# Mutating a nanobody against a poly(3-hydroxybutyrate) depolymerase

The surface this nanobody covered was mostly helical, with a cluster of aromatic side chains bordered by charged residues and loops. It belonged to a Rhodocyclales poly(3-hydroxybutyrate) depolymerase, or possibly one domain of it.

Target sequence: MSDIVITRKHTLGLRKARAAAERVAADLQARFDLVYTWSDSNSLVFDRPGVAGQLALARHEVALTVRLGLFYRPFRAALEDEIHAYFDREFAG

Starting nanobody: QVQLVESGGGSVQAGGSLRLSCAASGSTSLIATRGWFRQAPGKEREGVAALLVVNGTPYYANSVKGRFTVSLDNAKNTVYLQMNSLKPEDTALYYCAAIVGVLDPDGRIKLKTYWGQGTQVTVSA

Structure prediction before any mutation:
Amino acid sequence: MSDIVITRKHTLGLRKARAAAERVAADLQARFDLVYTWSDSNSLVFDRPGVAGQLALARHEVALTVRLGLFYRPFRAALEDEIHAYFDREFAG
Amino acid sequence: QVQLVESGGGSVQAGGSLRLSCAASGSTSLIATRGWFRQAPGKEREGVAALLVVNGTPYYANSVKGRFTVSLDNAKNTVYLQMNSLKPEDTALYYCAAIVGVLDPDGRIKLKTYWGQGTQVTVSA
């Protein structure tokens, strides 16, 4: 069961959506130490001790799921708020 | 910068008890969460117990609830893991961990996790 589930519509198209997703992932890595990799051309995976997640892209939609371990559950609200802010900036158009 | 040093590991028969200690030094006033992970051979590192420093709220993995207790001695900057009713499946390298919250220049929170070197716990049947 995921602790954070965020879905947003977008009109960027996949090329721009991939670039936006990578900017979001880079910000999450820098701020929360969430290491990411592309698992395929439209999916990012976040995996470190205590946190696992996936960001999936479609032509008109982006979806993020994150599971938080014991150490990071107290920060769920803060992390979720930051992700919403990143998505608002990168996927608003 | 935070340094974490674990101690208290060892070998014990099933049903026994051990107490792990983790002393923190350095910039410890910003530590938000302290606790323990473990890693058994061939498995991923998993969270065992965590304690929210501001109010002392503990969190436990389901596999250890009722058997393990995490606690904090603020005067010594030391977190403890009391492990009772130990089972062979508790055999692992136990890592102490701490999450520090810092503000960047924008005033937004960053989280940084510090790890100890680990202490071995071995539980024989």

All structures and binding effects here were computed, and none was measured. Numbering runs sequentially along each chain, without an antibody scheme. Mutations are always in the nanobody, and each variant was compared with the parent sequence, meaning the best design up to that point.

## T33V

Thr33 in CDR1 rested against the target's Phe71. Valine there made a better predicted binder and was carried forward. It kept Phe71 and also reached Phe75, probably because trading a hydroxyl for a methyl suited these nonpolar rings.

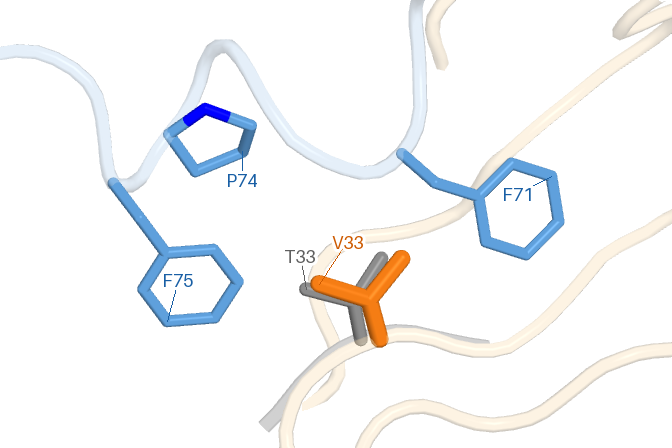
T33V beside target Phe71, Pro74 and Phe75, with the old side chain gray, the new one orange and target residues blue. Dashes in these pictures mark polar contacts in a single prediction; the description keeps to bonds found in a majority of the models.

## I109L

Ile109 in CDR3 touched the target's Phe32 and Phe75 and made a backbone hydrogen bond to Arg31. Leucine left predicted binding about level and was not kept. Of those contacts, it retained only Phe32.

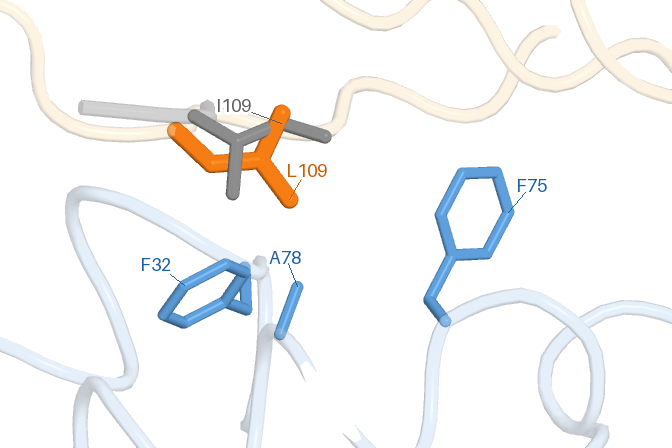
I109L with target Phe32, Phe75 and Ala78.

## G101A/V102T/K110V

In CDR3, Gly101 and Val102 had no steady target contact, while Lys110 lay against the target's Arg31. The triple mutation gave a predicted gain and became the parent sequence.

Ala101 grazed Phe75, Thr102 made no lasting contact, and Val110 stayed on Arg31. The nanobody's Arg108 also gained a salt bridge to Asp27. Removing a positive charge beside Arg31 may have helped, but no mutation was tested alone.

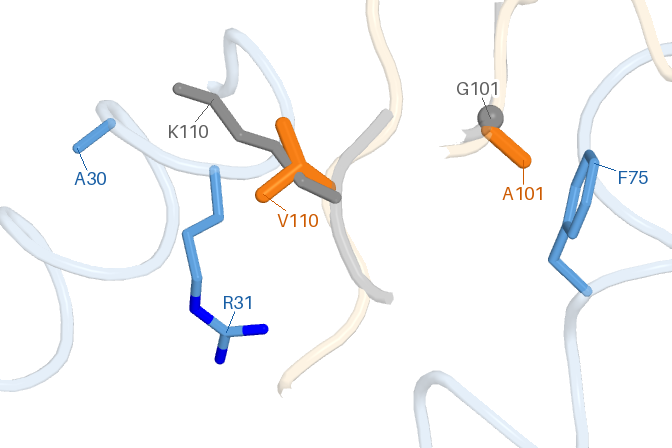
K110V and G101A with target Ala30, Arg31 and Phe75.

## Y59F/R108Y/V110Q

Tyr59 in CDR2 contacted the target's Leu70 and Pro74, and Val110 contacted Arg31. Arg108 paired with Asp27 and lay against Arg31, Glu82 and Tyr86, close to the like charges of Arg31 and Arg89.

This variant was a far poorer predicted binder, with no reliable placement on the target. Tyrosine could not replace the salt bridge, though any of the three changes may have contributed.

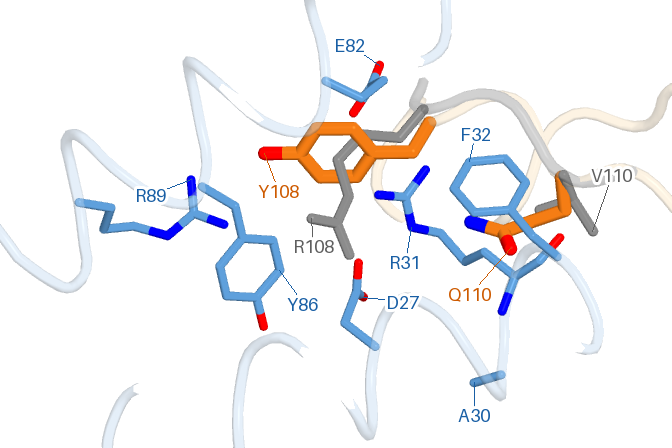
R108Y and V110Q laid onto the earlier pose, with target Asp27, Ala30, Arg31, Phe32, Glu82, Tyr86 and Arg89.

## A97L

Ala97 in CDR3 sat against the target's Phe71. Enlarging it to leucine brought a predicted loss. Leu97 still touched Phe71, but the nanobody's Tyr59 lost Pro74 while its Trp115 picked up Arg48. The extra bulk may have shifted how the two proteins met.

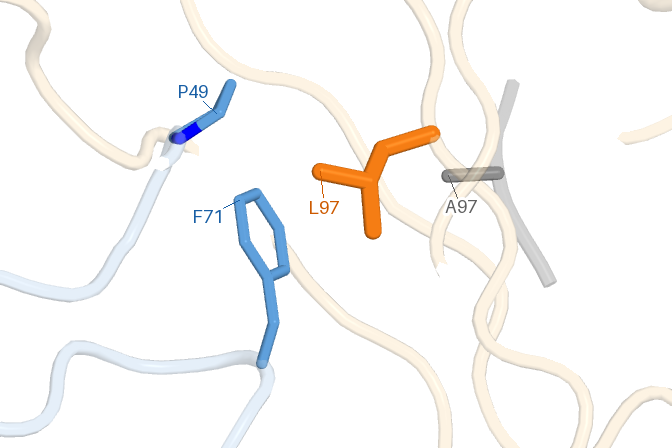
A97L with target Pro49 and Phe71.

## Y59F/D104L/L111I

Tyr59 covered the target's Leu70 and Pro74, and Asp104 in CDR3 only brushed Arg31. Leu111 lay against Phe32 and Phe75, with a backbone-to-backbone hydrogen bond to Arg31. Together, the mutations made a poorer predicted binder.

Phe59 held only Leu70, and Leu104 had no steady partner. Ile111 preserved the leucine's contacts, and Ile109 gained a backbone hydrogen bond to Glu82. The loss could not be assigned to one mutation.

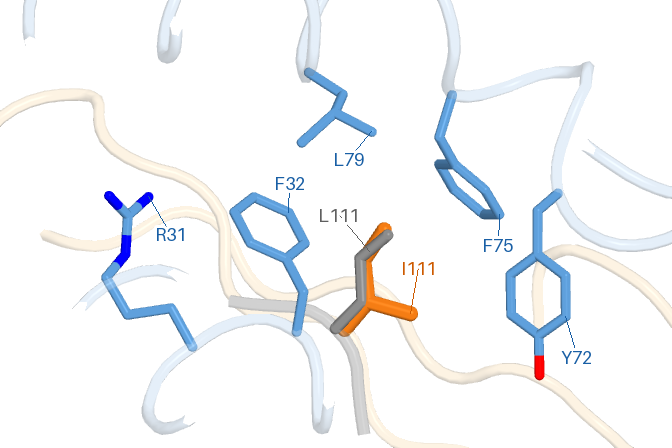
L111I with target Arg31, Phe32, Tyr72, Phe75 and Leu79.

## K112I

Lys112 in CDR3 made only glancing contact with the target's Asp33. A predicted loss followed its replacement by isoleucine, which found no steady partner. Even a loosely held positive charge may have been useful near that carboxylate.

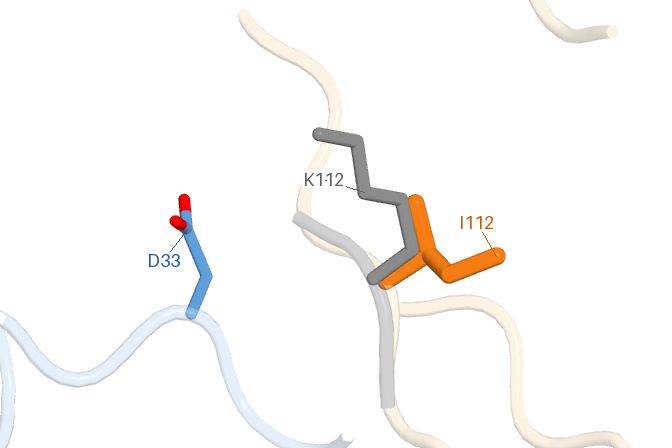
K112I with target Asp33.

## L111S

Leu111 contacted the target's Phe32 and Phe75 and bonded to the Arg31 backbone. Serine alone caused a large predicted loss, and the complex could not be modelled with confidence. Serine can make the same backbone bond, so the missing hydrophobic side chain was the likely cause.

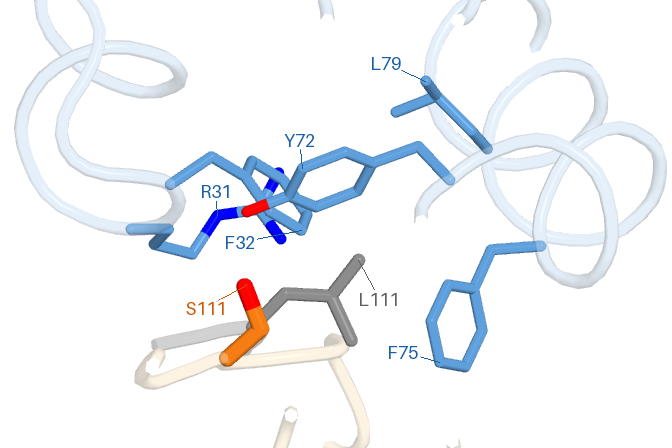
L111S with target Arg31, Phe32, Tyr72, Phe75 and Leu79.

## A32M/Y59G/I99D

Ala32 in CDR1 touched the target's Phe75, Tyr59 touched Leu70 and Pro74, and Ile99 in CDR3 met Phe71, Tyr72 and Phe75. The result was a much poorer predicted binder without a dependable pose. A carboxylate among aromatic rings, the removal of Tyr59's ring and crowding from methionine were all plausible causes.

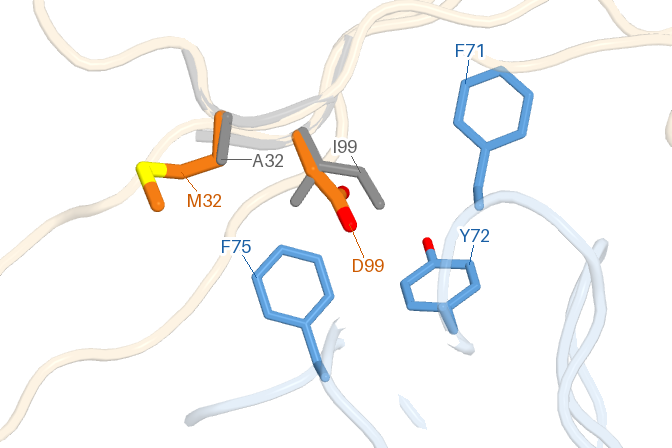
I99D and A32M laid onto the earlier pose, with target Phe71, Tyr72 and Phe75.

## K112Y

Lys112, at the edge of the target's Asp33, was changed to tyrosine. The predicted loss was large. Tyr112 made no steady contact, although the nanobody's Ile109 newly touched Ala78. Like isoleucine, tyrosine removed the charge, but the contacts did not explain why it cost more.

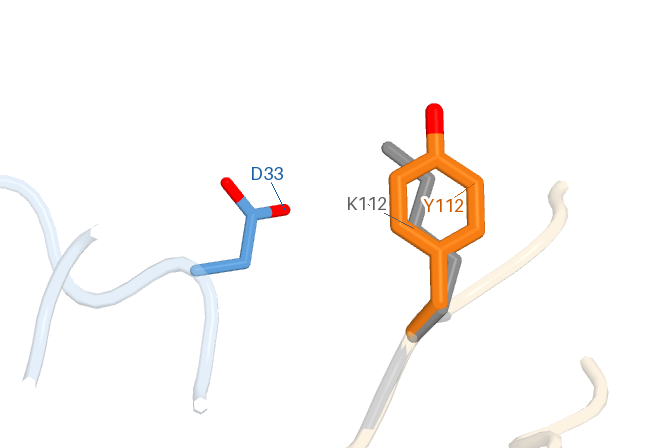
K112Y with target Asp33.

## T113A

Thr113 in CDR3 hydrogen-bonded to the target's Arg48 and Tyr72. With alanine, predicted binding was essentially unchanged, and the parent sequence stayed. Ala113 only skimmed Asp33 and Tyr72, and Tyr59 lost Leu70. The hydrogen bonds apparently added little, perhaps because water could satisfy the same groups.

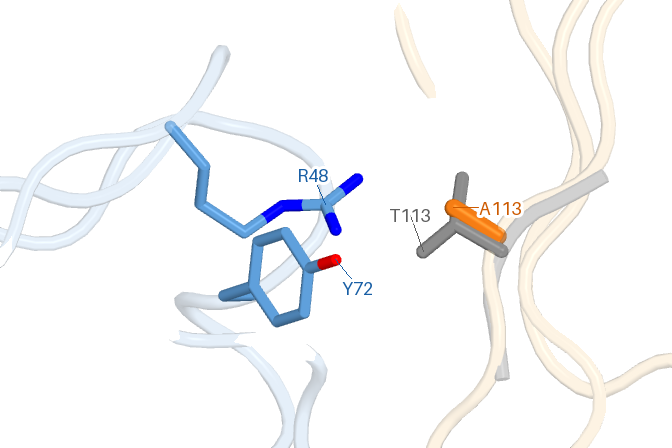
T113A with target Arg48 and Tyr72.

## R108K

Arg108 formed a salt bridge with the target's Asp27 and lay along Arg31, Glu82 and Tyr86. Lysine gave neither a clear predicted gain nor a loss and was not adopted. It paired with Glu82 instead, while Ile109 gained Phae75 contact and Tyr59 lost Pro74. Either acidic partner seemed to serve.

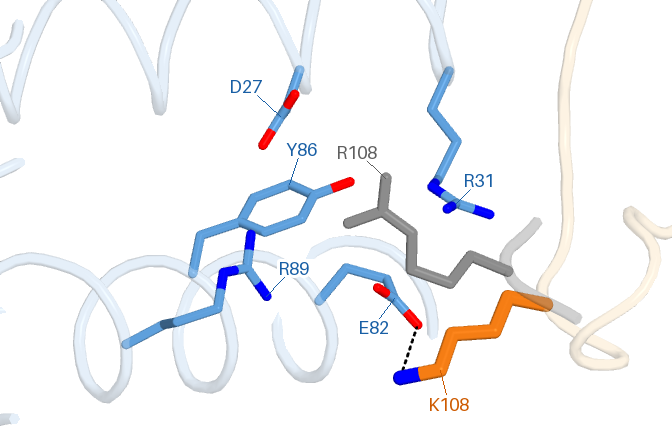
R108K with target Asp27, Arg31, Glu82, Tyr86 and Arg89.

## R108V

The same arginine, with its bridge to the target's Asp27, was next replaced by valine. This was a poorer predicted binder. Val108 touched Arg31 and Glu82 but could form no salt bridge. Ile109 gained Phe75 but lost its bond to Arg31, and Tyr59 lost Pro74. Set beside lysine, this suggested that a long, positive side chain mattered.

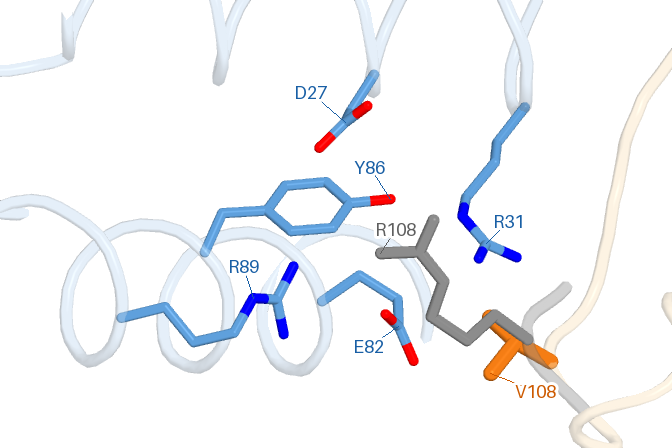
R108V with target Asp27, Arg31, Glu82, Tyr86 and Arg89.

## V33W

Val33 lay against the target's Phe71 and Phe75. Tryptophan produced a large predicted loss. It touched both rings and added Pro74, while the nanobody's Leu52 lost that proline. The indole was probably too large for a space that valine filled well.

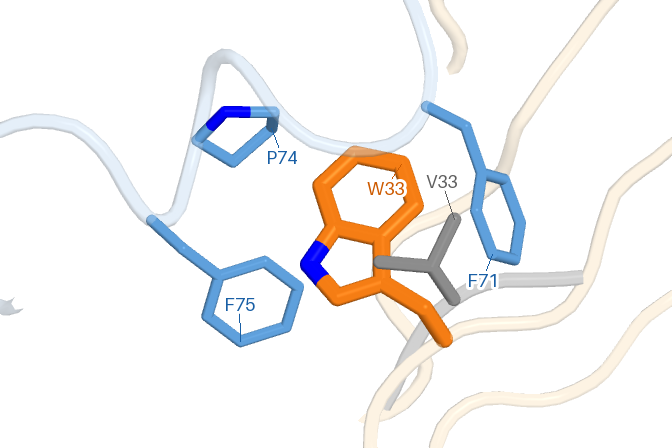
V33W with target Phe71, Pro74 and Phe75.

## V33I/Y59S/L111S

Val33 contacted the target's Phe71 and Phe75, Tyr59 contacted Leu70 and Pro74, and Leu111 contacted Arg31, Phe32 and Phe75. The combination was a far poorer predicted binder and had no trustworthy pose. L111S had done this alone, so little could be learned about the other two mutations.

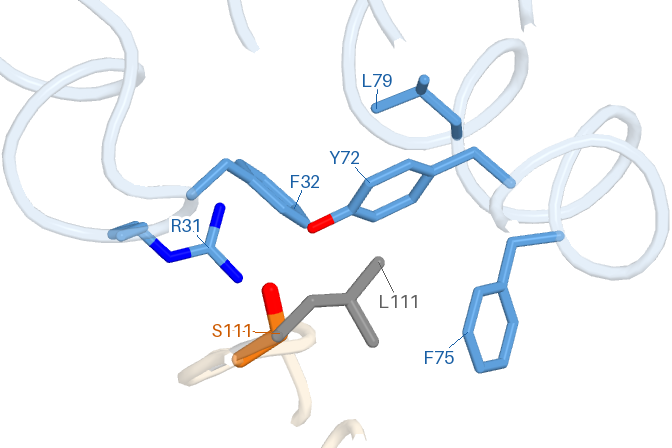
L111S with target Arg31, Phe32, Tyr72, Phe75 and Leu79.

## D104E

Asp104 was only lightly in contact with the target's Arg31. Glutamate kept the charge but gave a predicted loss. It made no steady contact, Ile109 gained Phe75 while losing its bond to Arg31, and Tyr59 lost Leu70. The longer side chain may have disturbed the loop's shape.

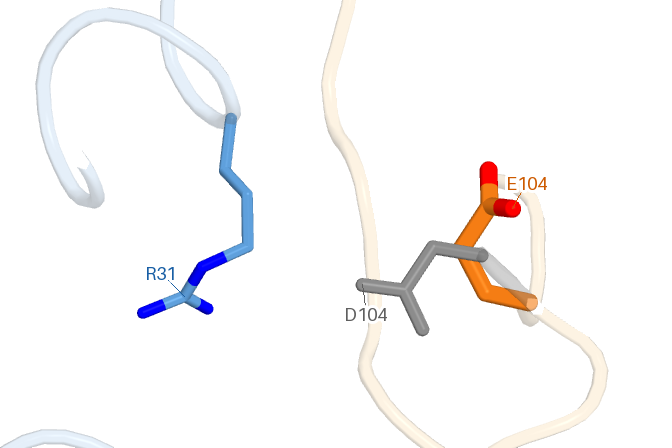
D104E with target Arg31.

## I109L

In the current parent sequence, Ile109 touched the target's Phe32 and Glu82 and bonded to Arg31 through its backbone. This time leucine made a better predicted binder and was kept.

Leu109 stayed on Phe32 and made backbone hydrogen bonds to both Arg31 and Glu82. The earlier, neutral attempt preceded G101A/V102T/K110V, so the benefit apparently depended on the surrounding loop.

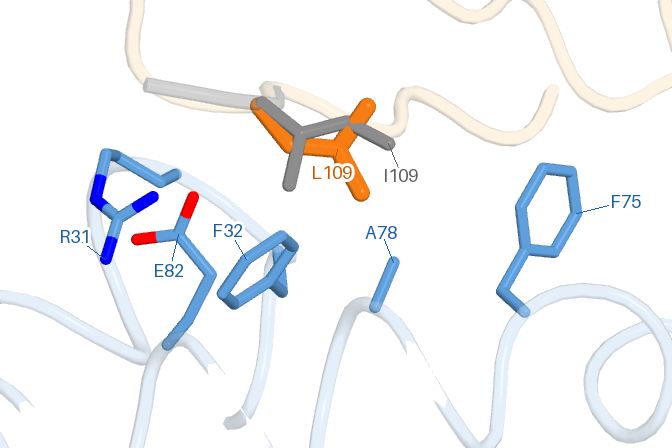
I109L with target Arg31, Phe32, Phe75, Ala78 and Glu82.

## What the predictions favored

The best design combined T33V, G101A/V102T/K110V and I109L. It was a far better predicted binder than the starting nanobody, with moderate confidence in the modelled interface.

Final sequence: QVQLVESGGGSVQAGGSLRLSCAASGSTSLIAVRGWFRQAPGKEREGVAALLVVNGTPYYANSVKGRFTVSLDNAKNTVYLQMNSLKPEDTALYYCAAIVATLDPDGRLVLKTYWGQGTQVTVSA

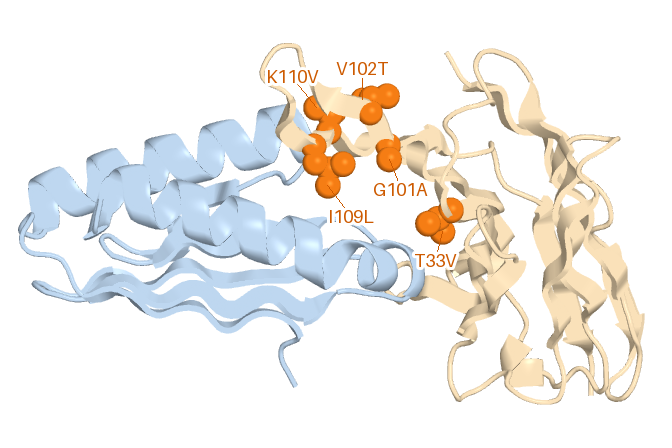
The final complex, with the target pale blue, the nanobody pale orange and side chains that differ from the start as orange spheres.

The predictions favored close-fitting nonpolar side chains over the target's Phe32, Phe71 and Phe75. On the nanobody, that meant valine at 33, a small alanine at 97 and leucine at 111. Ala32, Ile99 and Tyr59 also covered this patch or its rim, though they were never mutated alone.

At the polar border, the preferred arrangement had backbone hydrogen bonds from Leu109 and Leu111 to the target's Arg31, and from Leu109 to Glu82. It also had arginine or lysine at 108 near Asp27 and Glu82, and Lys112, which formed a salt bridge with Asp33 in the final model. Aspartate was preferred to glutamate at 104, while Thr113's hydrogen bonds appeared dispensable.

The changes to avoid, by these predictions, were tryptophan at 33, leucine at 97, a small polar residue at 111, and loss of the positive charge at 108 or 112.